# Tuning a nanobody against an L7Ae family protein

The starting design was a 120-residue nanobody whose three binding loops rested against a strand and neighbouring loops of its target, a ribosomal L7Ae/L30e/S12e/Gadd45 family protein from Bacillota. Every structure and binding outcome described here was computed rather than measured.

Target sequence: MKDKVLNYLGLAARGRLLVSGYNTCVFMIDKRKVRLLVIAEDLSENSIKKITGIAERKNVPYRIYGSMRELSHMTGKTDSGIFGVTDENLAKVISEKIDHRES

Starting nanobody: QVQLQESGGGLVQPGGSLRLSCAASGSISSNYIMGWYRQTPGNQRELVATIFSSGFKRYADSLKGRFTISRENAENTVYLQMNSLKPEDTAIYYCKYGVSYTPGGTGAYWGQGTQVTVSS

Predicted complex (target, then binder):
């Protein structure tokens, strides 16, 4: 029921450690500020290809997790499917929760 | 740490059907994506279908309507139902697990592949 990953993303948003949207995330990746991308699973295939291609080229870790609706709701951002975590410690925690999530 | 076992491939006549299965074992996350890709010699693997642990499904546009991905409840097994098969569907079909990318590590696990041959 409660989703710890979404809670950590909300914390990142409230702490101003989260950026959102394709253009902003690409800009921040170029500035080497993004420590983890979180990408909505229901983003269009073309959009997923574009952002993951950039992330792989720039050696930025990413996870495809959650729906646009869930991610936008929890973070308080507009309908967005692409989020950049800018804090290294939070990025590590979020990655670990996604990778080892208990059901 | 994740192992994938594909089965269900084989030889079938045009217009026929096959059902592929892929069982995942090992350290399975409750938040996963599993899916099917296919590859012909000299070409890159192409998407066939994916299913998320949430139940959300994606299909390659060209295959929509002929192929259906599904998942067993409480099992880490996904299926690909392939109907109205054509010779152009001849390929090695690979199961894929995972959606993560970490530089220097793998973001995905792949099965060994199962051959599907559609021929008279």

Residues are numbered sequentially along each chain, without an antibody numbering scheme. In CDR1, I33 lay against target I64. In CDR2, F52 touched target E41 and I64, F56 covered target E41 and D42, and S54 and R58 supplied hydrogen bonds to the same target loop. CDR3, from S100 to P103, ran alongside target N59 to R63.

## The CDR2 and CDR3 contacts

As a result of mutating R to F at position 58, predicted affinity was lost. This CDR2 arginine had hydrogen-bonded to the backbone of target E41 and L43. The variant could not be placed reliably, but a phenyl ring cannot donate such bonds, which probably explains the loss.

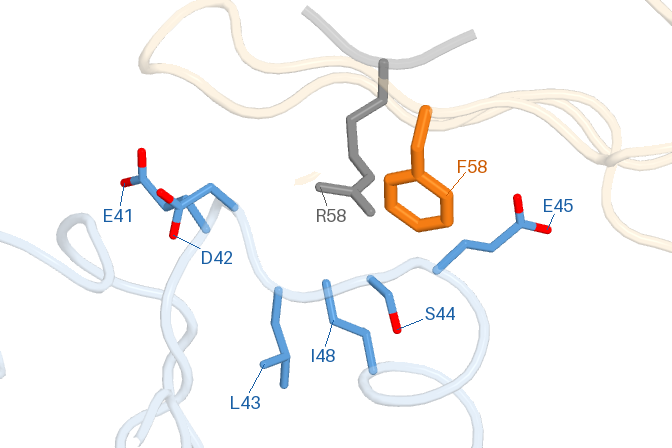
R to F at position 58 near target E41, L43 and E45, with the old side chain gray, the new one orange and target residues blue. Each close-up shows one of several predicted models, with close polar atoms joined by dashes; a bond that most other predictions lack is treated as absent in the text.

The next variant changed P to E at position 103, and the computed verdict was destabilizing for binding. The proline had rested against target N59 and P61. No dependable arrangement emerged with glutamate, whose flexibility and charge may have suited this CDR3 contact less than a rigid ring.

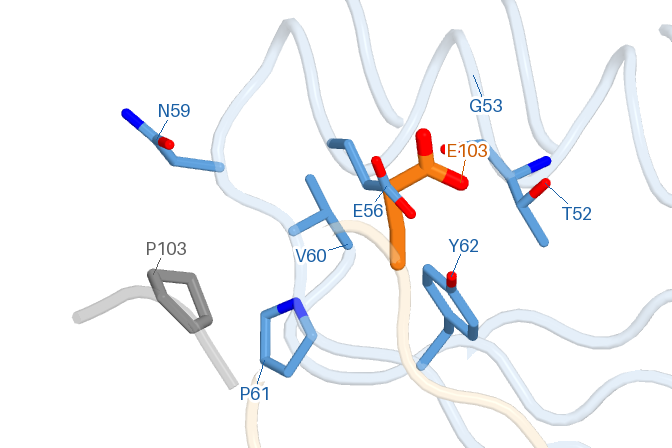
P to E at position 103, laid onto the earlier design's pose, near target N59 and P61.

There was reason to expect that F to L at position 52 made binding weaker. The ring had spanned target E41 and I64. Leucine kept the hydrophobic character but left the pose uncertain, suggesting that hydrophobicity alone was insufficient here.

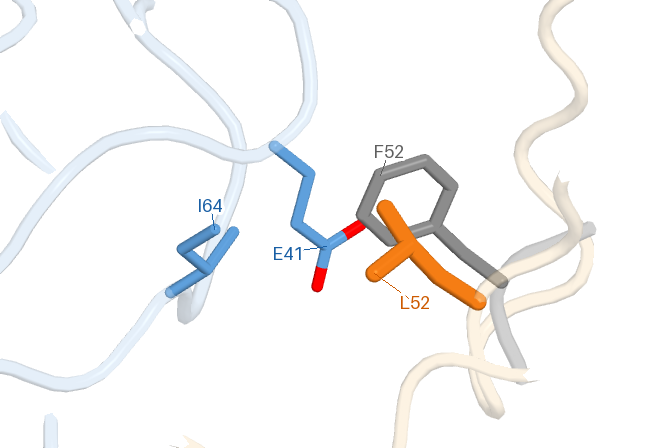
F to L at position 52, beside target E41 and I64.

With Y to N at position 101, interaction with the target was predicted to be disfavoured. The tyrosine had lain against target E56, V60 and Y62, while its backbone hydrogen-bonded to target Y62 and R63. Asparagine gave no trustworthy complex and may have been too short to offer comparable packing.

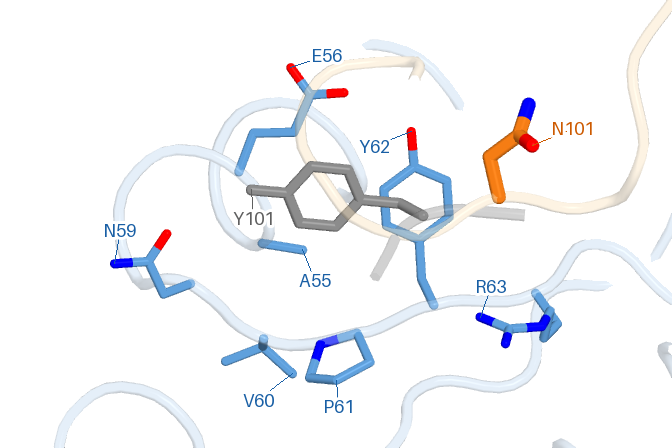
Y to N at position 101, near target E56, V60 and Y62.

For T to I at position 102, the modelled consequence was that binding worsened. The threonine had hydrogen-bonded to target R63. Isoleucine's contacts were unresolved, but replacing a hydroxyl with nonpolar bulk plausibly fitted poorly beside that charged residue.

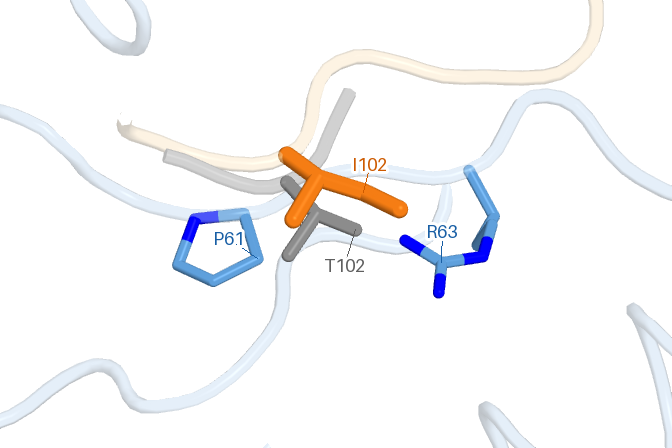
T to I at position 102, beside target P61 and R63.

Mutating F to K at position 52 cost predicted affinity. The ring's packing against target E41 and I64 gave way to an ill-defined complex. Lysine might seem a natural partner for the glutamate, but positive charge alone apparently could not replace a broad, flat side chain.

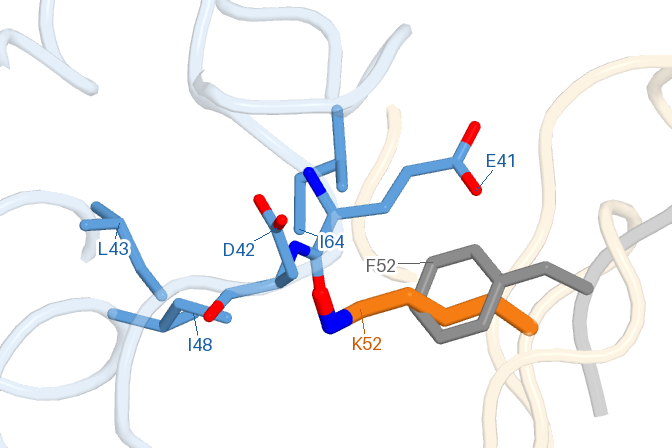
F to K at position 52, near target E41, D42 and I64.

For F to M at position 52, the computed verdict was again destabilizing. Methionine is long and adaptable, yet it yielded no reliable fit against target E41 and I64. Like leucine and lysine, it lacks a planar group, which may have been what this site preferred.

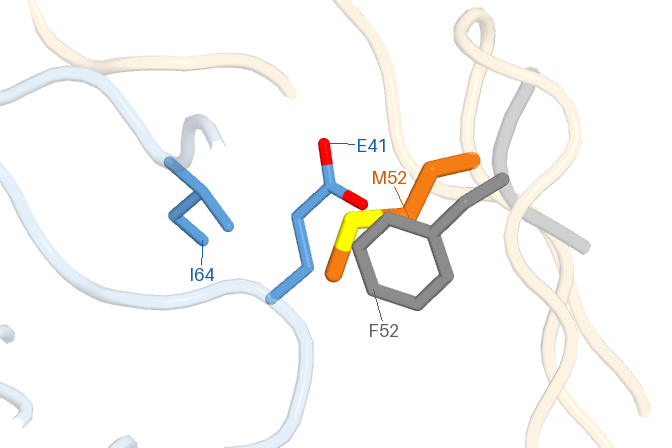
F to M at position 52, beside target E41 and I64.

Combining S to G at position 30, F to P at position 52 and Y to F at position 101 was expected to weaken binding. Binder S30 had only grazed target R101, whereas both aromatic residues had been well engaged. Proline removed the flat surface at 52, and phenylalanine removed the hydroxyl at 101. With simultaneous mutations and no clear pose, none could be blamed individually.

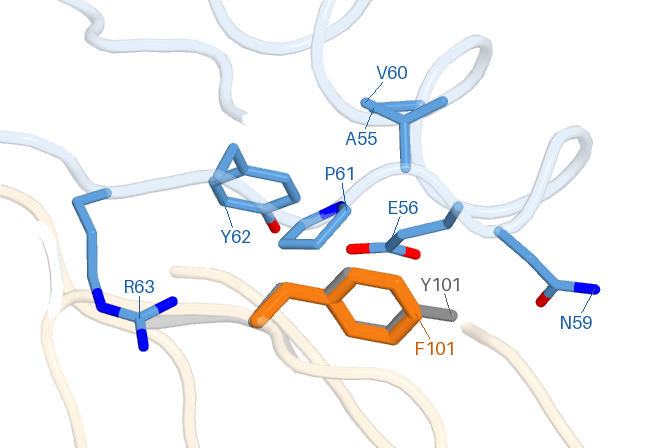
Y to F at position 101, near target E56, V60 and Y62.

Under the variant with F to Q at position 56, the modelled interaction was disfavoured. This CDR2 ring had covered target E41 and D42, and glutamine's placement was uncertain. Even acidic residues offer carbon surfaces for packing, which a ring may have used better than a flexible amide.

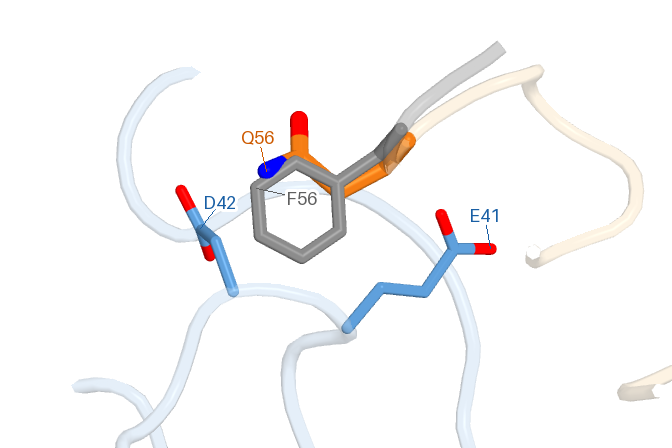
F to Q at position 56, beside target E41 and D42.

With F to Y at position 52, predicted binding held about level. Tyrosine touched target E41 and I64 just as phenylalanine had, so the ring seemed to do the work while the hydroxyl added little. The starting sequence remained the working design.

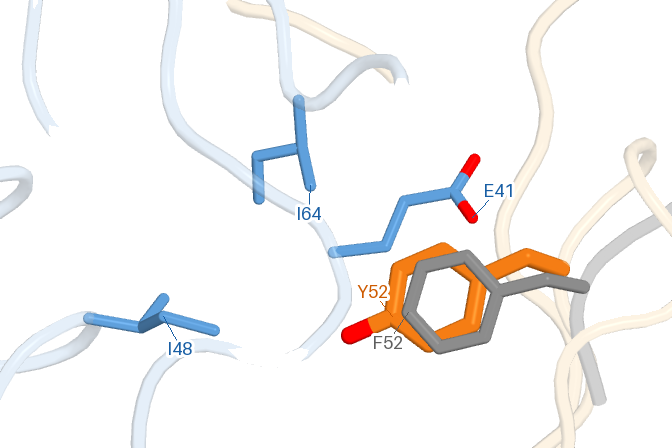
F to Y at position 52, near target E41, I48 and I64.

## Around target I64 and D99

As a result of S to G at position 30, F to R at position 52 and S to Q at position 100, predicted affinity was gained. Where S30 had brushed target R101, G30 formed a backbone-to-backbone hydrogen bond with target D99, perhaps helped by glycine's conformational freedom. R52 kept the contact with target I64 but not that with E41.

Q100 retained serine's packing against target R63 and also reached target I64, touching it and hydrogen-bonding to its backbone. This variant alone could not apportion the credit, and all three mutations entered the working design.

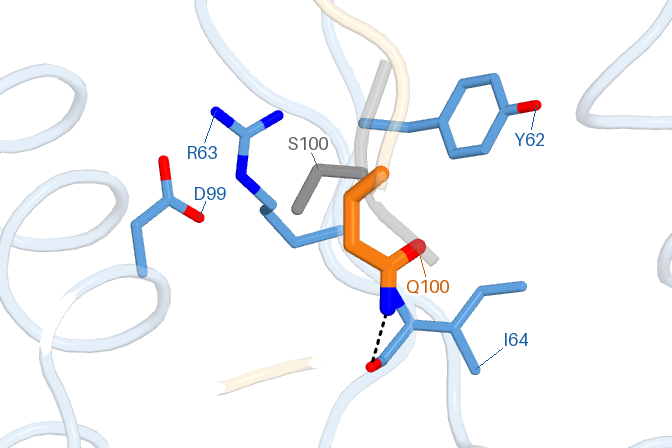
S to Q at position 100, near target Y62, R63 and I64.

Another variant combined N to Y at position 31, F to W at position 56 and T to S at position 102, and the computed verdict was strongly destabilizing. N31 had hydrogen-bonded to the backbone of target I64 and touched target I98, F56 had covered target E41 and D42, and T102 had bonded to target R63. Larger rings may have crowded the interface, but no credible pose was available to separate the effects.

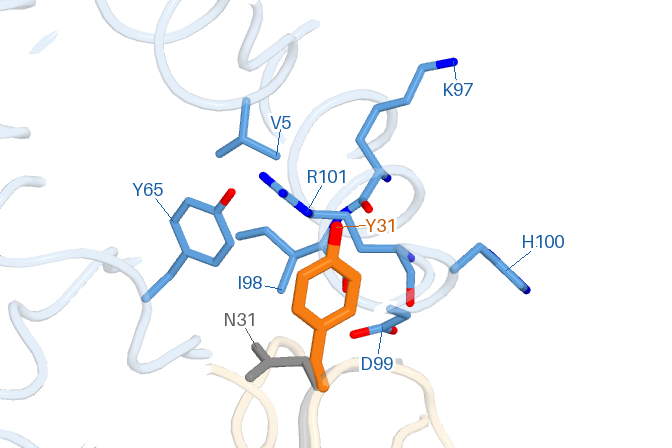
N to Y at position 31, laid onto the earlier design's pose, near target Y65, I98 and D99.

There was reason to expect much weaker binding from S to G at position 29, R to T at position 52 and Y to D at position 101. S29 had scarcely reached target D99, R52 had leaned on target I64, and Y101 had lain along target E56 and V60 to Y62. The new contacts could not be established. Shorter side chains probably sacrificed packing, and aspartate might have been repelled by target E56, though neither cause was isolated.

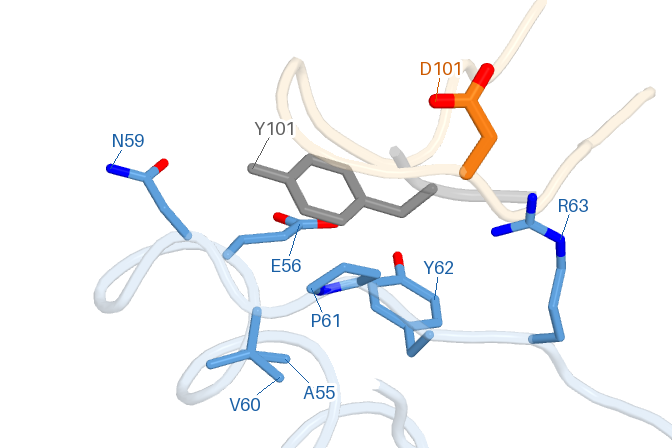
Y to D at position 101, near target E56, Y62 and R63.

With S to N at position 29, interaction was predicted to be favoured. Serine's glancing touch on target D99 became a packing contact, presumably because asparagine extended farther from CDR1. The mutation joined the working design.

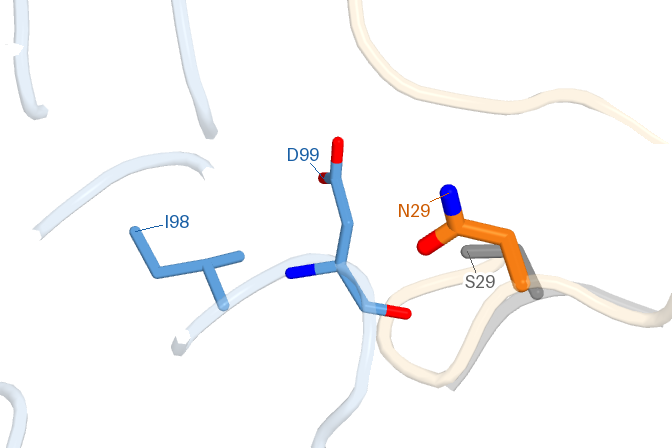
S to N at position 29, beside target I98 and D99.

When R was reverted to F at position 52, modelled binding worsened greatly. Phenylalanine touched target E41 as well as I64, and binder V99 gained contact with target I64, but the backbone hydrogen bond between binder G30 and target D99 disappeared. Arginine, which has a flat end group of its own, may have supported a seating that let CDR1 make this bond. R52 stayed, a reminder that added local packing can come at a cost elsewhere.

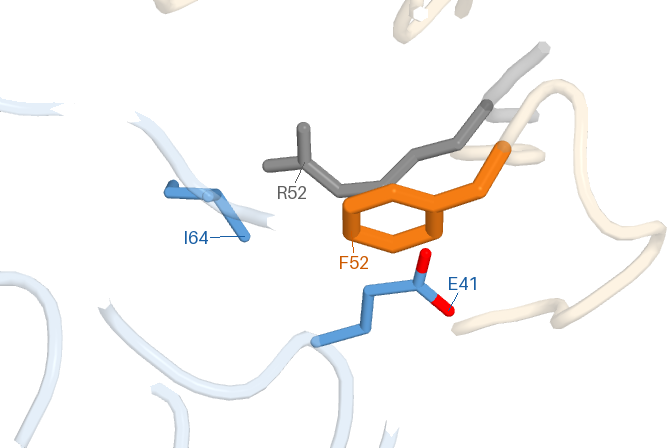
R to F at position 52, beside target E41 and I64.

## CDR3 along the target strand

Mutating Y to R at position 101 brought a gain in predicted affinity. Tyrosine had lain along target E56 and V60 to Y62. Arginine instead packed against target R63 and D99 and formed a salt bridge with D99, which apparently helped offset the nearby positive charge of R63.

Its neighbours also changed partners. Binder T102 took over the backbone pairing with target Y62 and added hydrogen bonds to the backbone of target V60 and Y62, giving up its earlier bond to target R63. Q100 lost its packing against target R63, and P103 left target N59. The mutation was kept.

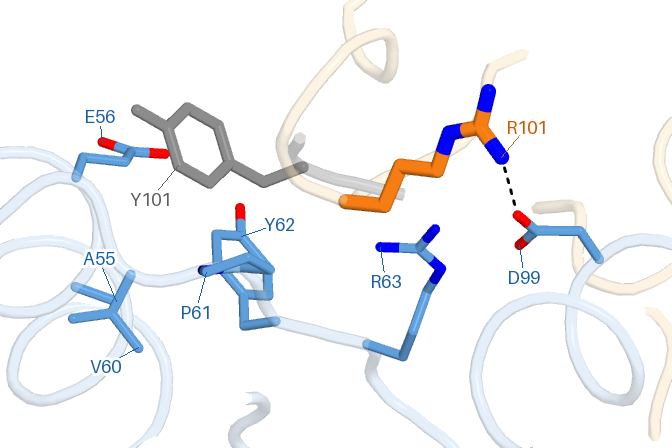
Y to R at position 101, near target E56, Y62, R63 and D99.

## The interface as a whole

The best design carried N29, G30, R52, Q100 and R101 in place of the original residues. It was predicted to bind far better than the start, with a confidently modelled interface.

Final nanobody: QVQLQESGGGLVQPGGSLRLSCAASGSINGNYIMGWYRQTPGNQRELVATIRSSGFKRYADSLKGRFTISRENAENTVYLQMNSLKPEDTAIYYCKYGVQRTPGGTGAYWGQGTQVTVSS

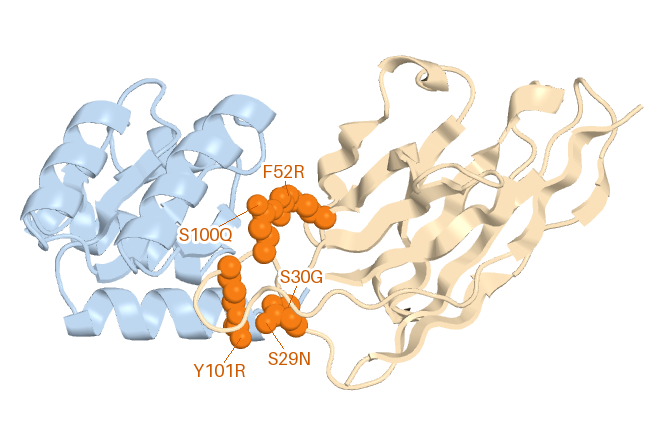
The final complex, with the target pale blue, the binder pale orange and side chains that differ from the start as orange spheres.

The predictions favoured a binder that engaged the target's E41 loop, its Y62 to I64 strand and its D99 together. In CDR1, that meant asparagine at 29 and glycine at 30 against target D99, with N31 bonding to the strand. In CDR2, they favoured arginine at 52 in the final setting, an aromatic ring at 56 and the hydrogen-bonding arginine at 58, alongside the unchanged S54. In CDR3, they favoured a long amide at 100, an arginine reaching target D99 at 101, threonine at 102 and proline at 103.

The single mutations argued against leucine, methionine or lysine at 52, and against restoring phenylalanine there once the other loops had changed. They also disfavoured phenylalanine at 58 and isoleucine at 102, where side chains had supplied hydrogen bonds, and glutamine at 56, asparagine at 101 and glutamate at 103, where rings had supplied packing.